Designing a minibinder for a DUF4325 domain-containing protein

The target, a DUF4325 domain-containing protein from Gammaproteobacteria, possibly represented here by a single domain: MNSHKTIPVTTEFHPRPKGRYAKDAPGCEKSSGEVFRKQCLVPALREFDSVLVDLTGYNRYGRSFLDEAFGGLISREHFTKAELDKKLTVKHDDVESFISIINERIISAEENRLKE

The starting design, a helical minibinder of 67 residues: PPPLSPEEEEERDRMIDILMVMISGVQLRIYRYEERVRRGEAPDDGADAGDRALLVRLFAMLFALEA

Structure prediction before any mutation:
Amino acid sequence: MNSHKTIPVTTEFHPRPKGRYAKDAPGCEKSSGEVFRKQCLVPALREFDSVLVDLTGYNRYGRSFLDEAFGGLISREHFTKAELDKKLTVKHDDVESFISIINERIISAEENRLKE
Amino acid sequence: PPPLSPEEEEERDRMIDILMVMISGVQLRIYRYEERVRRGEAPDDGADAGDRALLVRLFAMLFALEA
């Protein structure tokens, strides 16, 4: 069994990811954070011991995309932050602020999960 | 049709950046409405329909610029 998966987002998912939900607009059924989470992130996290998501190659990720893709791992798919800390790494070679946004959205989703 | 000049590419990128800001604002308004409905603080009455229609138009412009 493979213990590690790397997801190069711009080549494996979509060259210019955008949108929160598949239904936001025509085209978002291929590009949105909801779709990326469901088609790429969840299957990889369930199959592999560790997953690296490489966002490099696109510099205009929207906050809603990142929130739905990564915060949604907790709020929609019911992962815990402890699980994600063990399994998930995210990088962008050019823009560190995307990592900060992702971390903040994961923390926010975990706080909400613990209050429910 | 010929490829965009460097100047045309720069103008396209500026327009994309403006659209991204506008989309972000519309998405935030929709998200806040959805949260109020979820919390029972507002009725689920479709008050975000205008913003959702605007979002569709903004994304259509964005996708056209990136085509």

The site on the target is mostly loop, taking in R16, K18 to Y21, D24 to G27, Y58, R60, G62 and E116, with C28, S31, R63, S64 and D67 contributed by helices. The binder meets it with two helices. All structures and binding changes described here are computed predictions, not experimental observations. Each round makes one or more replacements in the working design, the best so far, and compares the variant with it.

Round 1 is Y31F, in the binder's first helix, where the tyrosine rests against target R20. Set against the working design for predicted binding, Y31F is a tie. The phenylalanine keeps the same contact, which suggests that the ring matters more here than the hydroxyl. The working design keeps Y31.

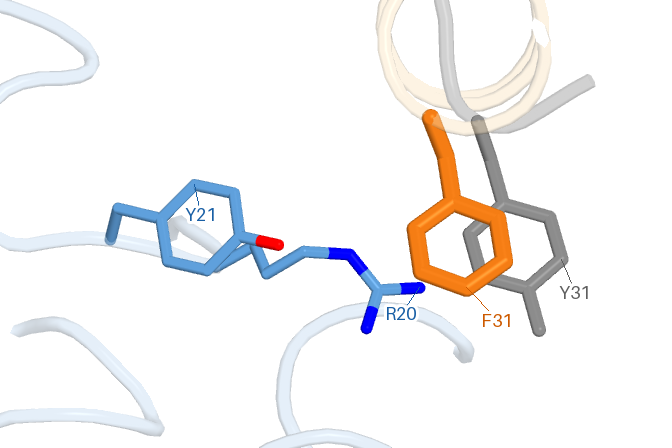
Y31F beside target R20 and Y21, with the old side chain in gray, the new one in orange and the target's residues in blue. Only one of the repeated predictions is pictured each time, with dashes for its possible hydrogen bonds; the text counts only contacts that most of the models share.

Round 2 is F63Y/E66K, in the second helix. F63 lies against target K18 and G27, while E66 forms a salt bridge with K18 and touches target R16, with a backbone hydrogen bond to it. With F63Y/E66K in place, predicted binding is far weaker, and no reliable bound arrangement emerges. Putting a lysine beside two positive target residues is a plausible cause, though the added hydroxyl at 63 may also contribute. Neither replacement is kept.

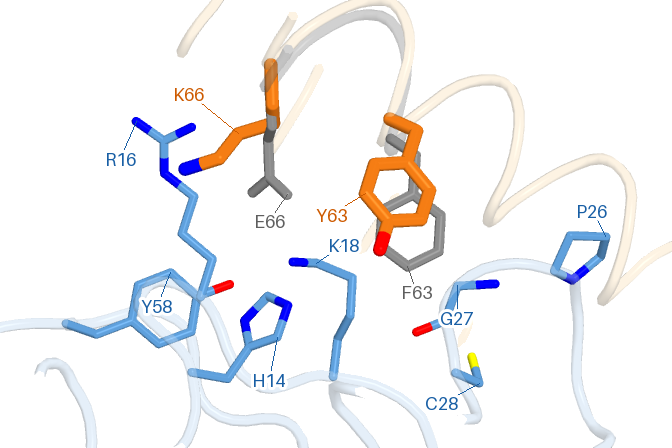
F63Y/E66K, laid onto the earlier design's pose, near target R16, K18, G27 and C28.

Round 3 concerns I16Y, at a first-helix isoleucine that leans on target R60. Predicted binding worsens. The tyrosine still touches R60 and adds a hydrogen bond to target Y58, but binder R12 now sits close to target R16. Repulsion between these arginines may outweigh the new bond, and I16 stays.

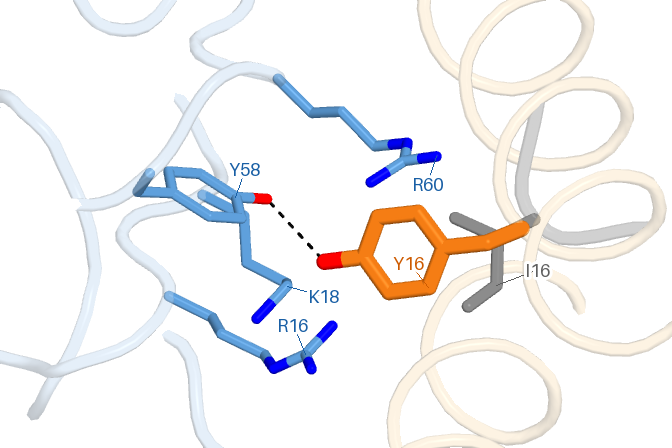
I16Y with target R16, K18, Y58 and R60.

Round 4 is F59Y/E66Y. F59, in the second helix, nestles among target K18, G19, A25 and C28, and E66 is the partner of target R16 and K18. The pair greatly weakens predicted binding, leaving the binder without a credible placement. A hydroxyl may be hard to accommodate around position 59, and tyrosine at 66 cannot form a salt bridge, but the two effects cannot be separated. The variant is dropped.

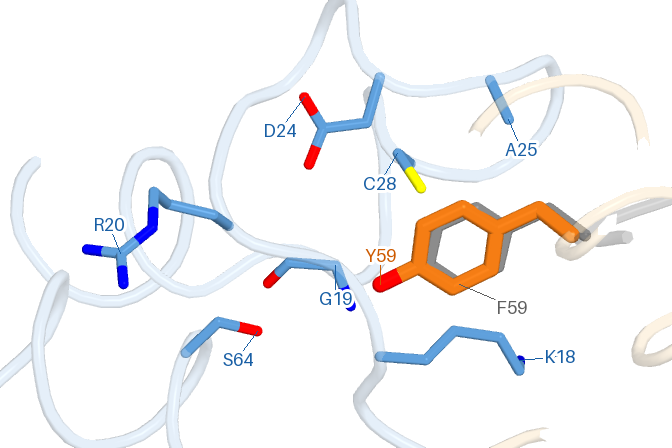
F59Y among target K18, G19, A25 and C28.

Round 5 is I16E/Q27T, both in the first helix. I16 touches target R60, and Q27 lies against target S64 and hydrogen bonds to it. In predicted binding, the working design has a large advantage. E16 does form a salt bridge with R60, but T27 has no lasting contact, the binder shifts, and its M20 comes away from R60. Threonine may be too short to do the glutamine's job, although either replacement could be behind the shift. Both are discarded.

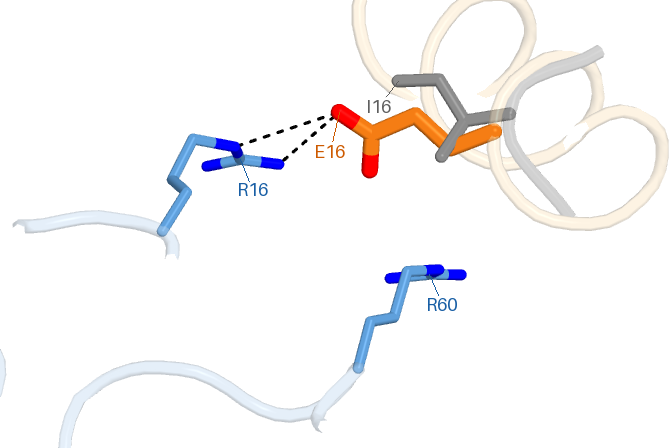
I16E beside target R16 and R60.

Round 6 is L28D/A49R, one replacement in each helix, at positions with no steady hold on the target. With these in place, predicted binding is stronger. Neither new side chain makes a steady contact either, but binder Q27 gains a hydrogen bond to target D24. The benefit may be indirect, and the contacts do not show which replacement supplies it. L28D/A49R enters the working design.

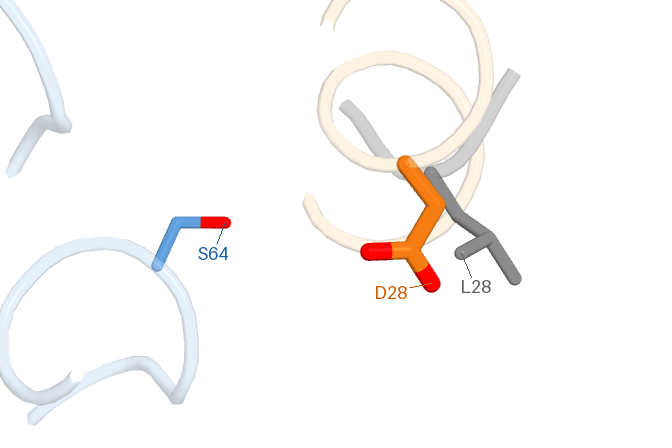
L28D near target S64.

Round 7 is L55Y/E66H, in the second helix. L55 rests on target D24. E66, besides its contacts with target R16 and K18, now touches and hydrogen bonds to target Y58. Predicted binding worsens sharply, and the complex has no dependable pose. Histidine lacks the negative charge that pairs with K18, and tyrosine may be too bulky at 55, so either could be responsible. The working design is unchanged.

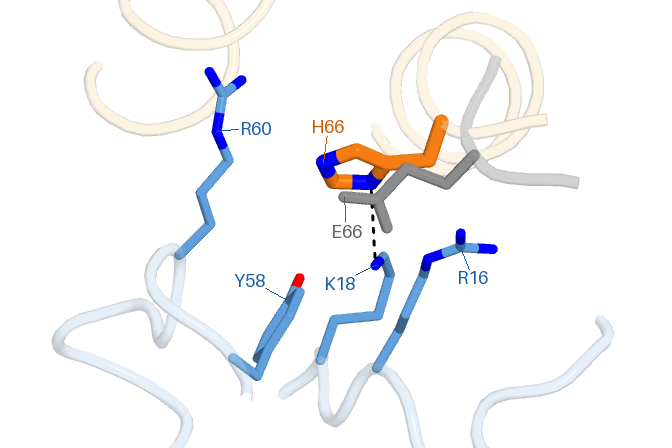
E66H with target R16, K18, Y58 and R60.

Round 8 is D13Q/F59D. D13, in the first helix, forms a salt bridge with target R60, and F59 fills the space by target K18, G19, A25 and C28. The replacements greatly weaken predicted binding, and the model cannot place the binder with confidence. The variant gives up a charge pair and trades a large nonpolar ring for a small charged group, both likely costs. It is set aside.

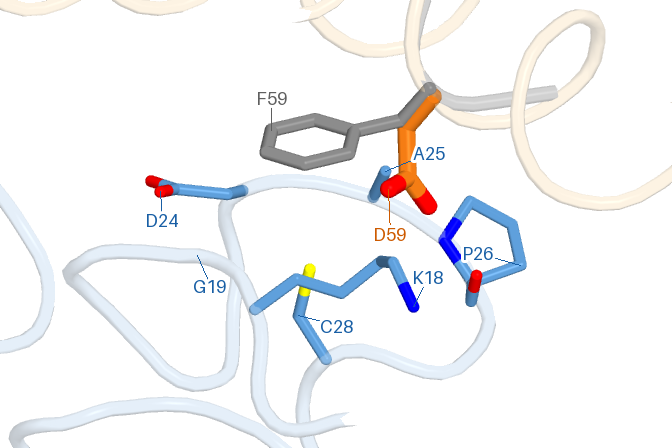
F59D, laid onto the earlier design's pose, among target K18, G19, A25 and C28.

Round 9 is R32D/L62I. R32, in the first helix, has no steady target contact, and L62, in the second, touches target K18. The advantage in predicted binding goes to the variant. D32 makes no steady contact, I62 still touches K18, and binder E66 loses its backbone hydrogen bond to target R16, so the contacts do not explain the gain. A more negative binder might suit this arginine-rich site, but neither replacement is tested alone. Both are carried forward.

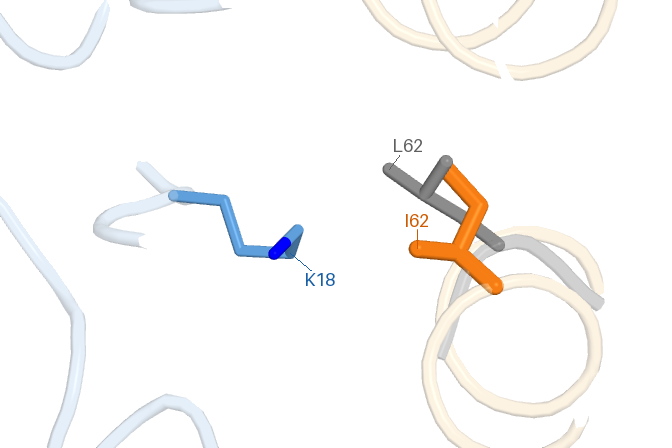
L62I beside target K18.

Round 10 is Y31W/F59D, changing the binder ring that meets target R20 and the one that sits among target K18, G19, A25 and C28. With both in place, predicted binding is far weaker. The binder moves: W31 lands on target R63, S64, D67 and R105, D59 forms salt bridges with target R16 and K18, and binder E34 pairs with target R20. Meanwhile binder D13, I16 and D17 all lose target R60. The new charge pairs apparently cannot make up for the original fit, and the variant is not kept.

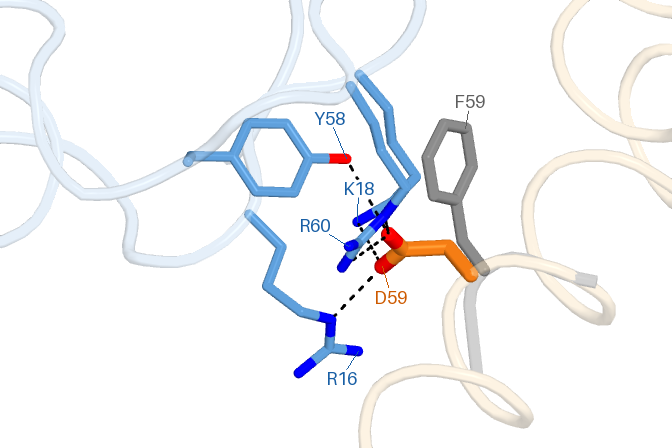
F59D, with the old binder laid onto the new pose, near target R16, K18, Y58 and R60.

Round 11 is Y31F/F59W, at the same binder positions, facing target R20 and the patch around target A25 and C28. Predicted binding falls steeply, with no trustworthy pose. Since Y31F alone was a tie, suspicion falls on the tryptophan, which is probably too large for the space that phenylalanine occupies. Y31 and F59 remain.

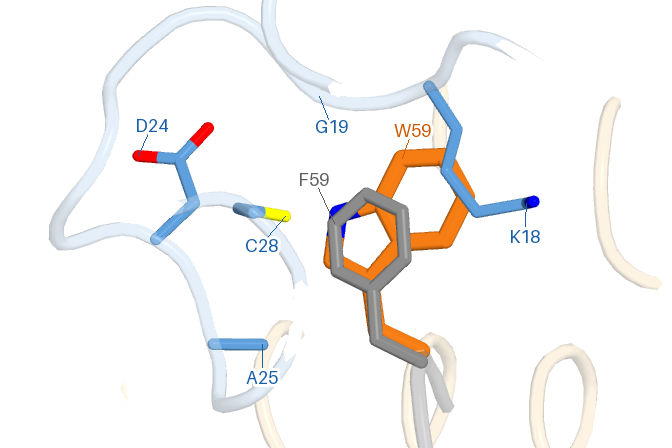
F59W among target K18, G19, A25 and C28.

Round 12 is M20L/F63I. M20, in the first helix, lies along target R60, and F63 covers target K18 and G27. The pair greatly weakens predicted binding. L20 still reaches R60, but I63 only grazes K18 and target P26. Binder E66 gains a hydrogen bond to target Y58 and a salt bridge with R60, while binder D13 and D17 lose their bonds to R60 and binder I62 leaves K18. Looser packing at both positions may be the cause, and neither replacement is retained.

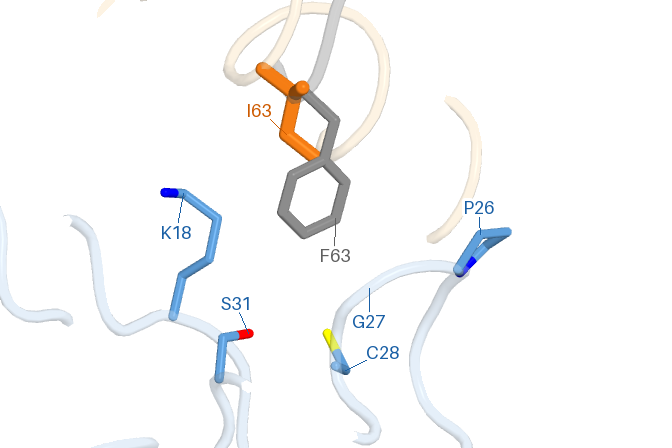
F63I near target K18, P26, G27 and C28.

Round 13 takes F63I alone, again removing the ring from target K18 and G27. In predicted binding, the working design comes out ahead. I63 touches K18 but not G27, binder F59 loses target C28, and binder D13 and D17 lose their bonds to target R60. New contacts from binder E34 to target Y21, and from binder E66 to target R16 and Y58, do not compensate. Isoleucine probably cannot cover the loop as a flat ring does. The loss is smaller than in round 12, suggesting that M20L added to it there. F63 stays.

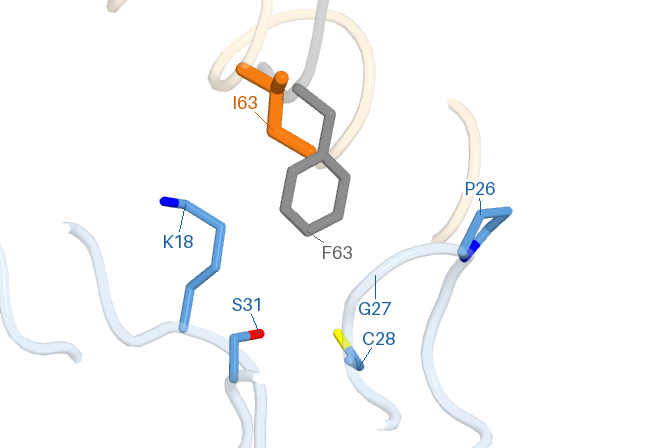
F63I on its own, with target K18, P26, G27 and C28.

Round 14 is M20L/L55V, at the binder residues that touch target R60 and target D24, respectively. With these in place, predicted binding is far weaker, and no convincing complex forms in the model. Both side chains stay nonpolar but lose reach, which may matter, though their separate contributions are unknown. The variant is dropped.

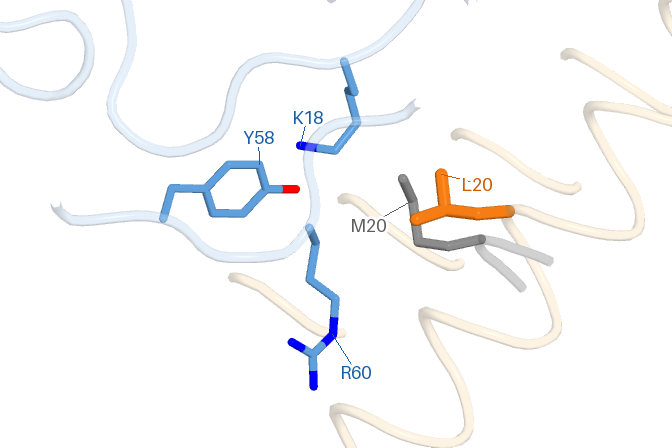
M20L near target K18, Y58 and R60.

Round 15 concerns S24E, at a first-helix serine with no steady target contact. Predicted binding improves greatly. The glutamate lies against target G62 and hydrogen bonds to the backbone of target R63 and S64, as well as to the S64 side chain. These residues begin a helix, where exposed backbone NH groups suit a carboxylate, and glutamate seems to have the reach that serine lacks. Binder D28, introduced in round 6, now forms a salt bridge with R63, and binder F63 gains target C28, while binder Q27 gives up its hydrogen bond to S64. S24E joins the working design.

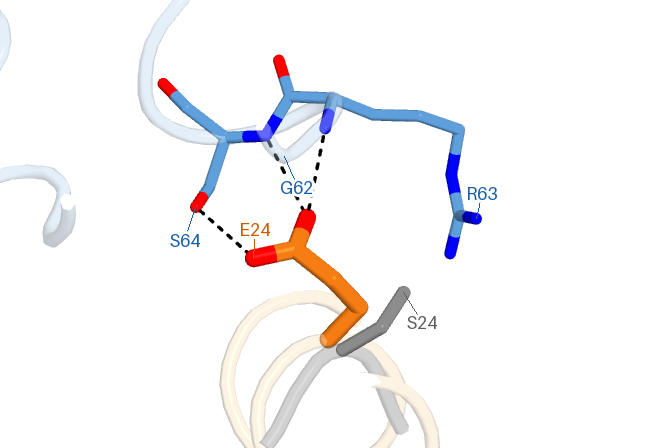
S24E with target G62, R63 and S64.

Round 16 is F59Q, a single replacement of the ring that contacts target K18, G19, A25 and C28. It greatly weakens predicted binding. Glutamine keeps only A25, despite gains elsewhere in a salt bridge from binder D13 to target R60 and a hydrogen bond from binder E66 to target Y58. This isolates position 59 and suggests that its broad nonpolar surface is hard to do without. F59 is retained.

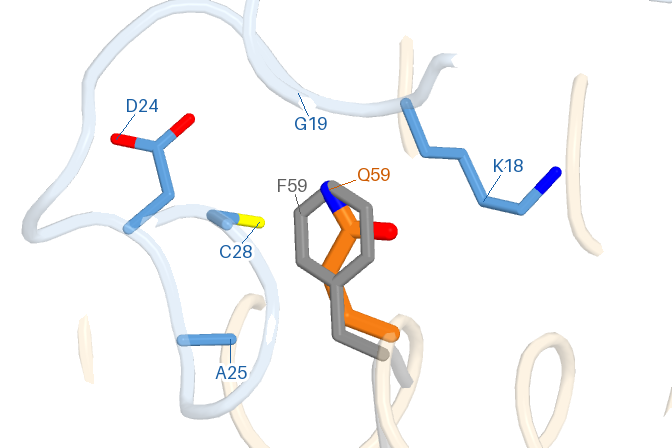
F59Q among target K18, G19, A25 and C28.

Round 17 is F59H/I62W, at second-helix neighbours that both touch target K18, with F59 also reaching target G19, A25 and C28. Predicted binding favors the working design by a wide margin. H59 keeps G19, A25 and C28 but loses K18, which W62 still touches. Binder D13 pairs with target R60 and binder E66 gains a backbone hydrogen bond to target R16, but binder R52 comes close to the like-charged target K23. The smaller, more polar ring, the bulky tryptophan and this repulsion could each contribute. Neither replacement is kept.

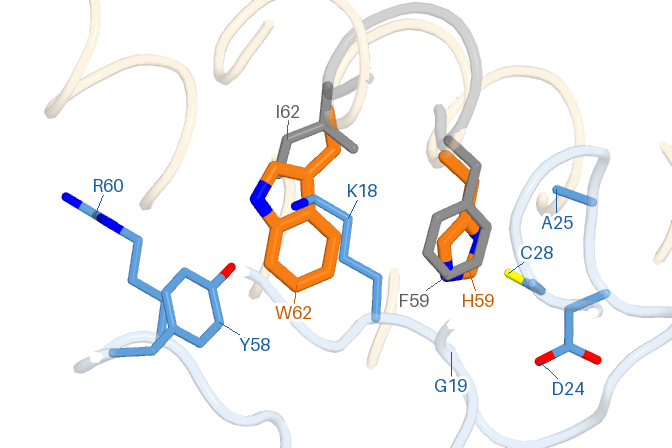
F59H/I62W with target K18, G19, A25, C28, Y58 and R60.

The best design overall is the one from round 15, carrying S24E/L28D/R32D/A49R/L62I. It has a confidently modelled interface and is predicted to bind far better than the starting design.

Its sequence: PPPLSPEEEEERDRMIDILMVMIEGVQDRIYDYEERVRRGEAPDDGADRGDRALLVRLFAMIFALEA

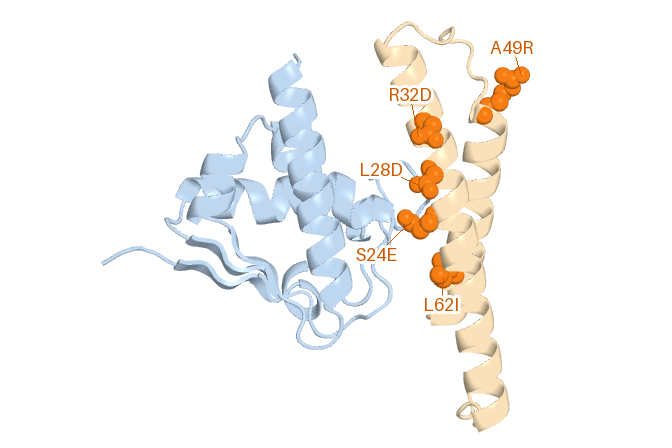
The whole final complex, with the target in pale blue, the binder in pale orange and the side chains that differ from the start as orange spheres.

Against this target, the predictions favor a binder with close nonpolar packing on the loop from K18 to C28 and acidic groups at the polar and positive sites around it. On the binder's second helix, that means phenylalanine at 59 and 63, accompanied by L55, V56 and I62 against target D24, A25 and K18, respectively. Glutamate at 66 pairs with target R16 and K18. Every variant that removes it fares far worse, although each also carries another replacement.

On the first helix, the clearest predicted gain comes from glutamate at 24, reaching the start of the target helix at R63 and S64. Binder D28 pairs with R63, and binder Q27 links target D24 and S64. Binder I16, M20 and D17 hold target R60 through packing and a salt bridge, and either tyrosine or phenylalanine serves at 31 against target R20.

The predictions argue against more polar or larger side chains at binder position 59, losing the ring at 63, tyrosine at 16, and bringing positive charges close to the target's arginines and lysines. With less certainty, they also argue against shortening the side chains at 20, 27 and 55. An added hydrogen bond or salt bridge is not enough by itself, since several variants gain one and are still predicted to bind more weakly.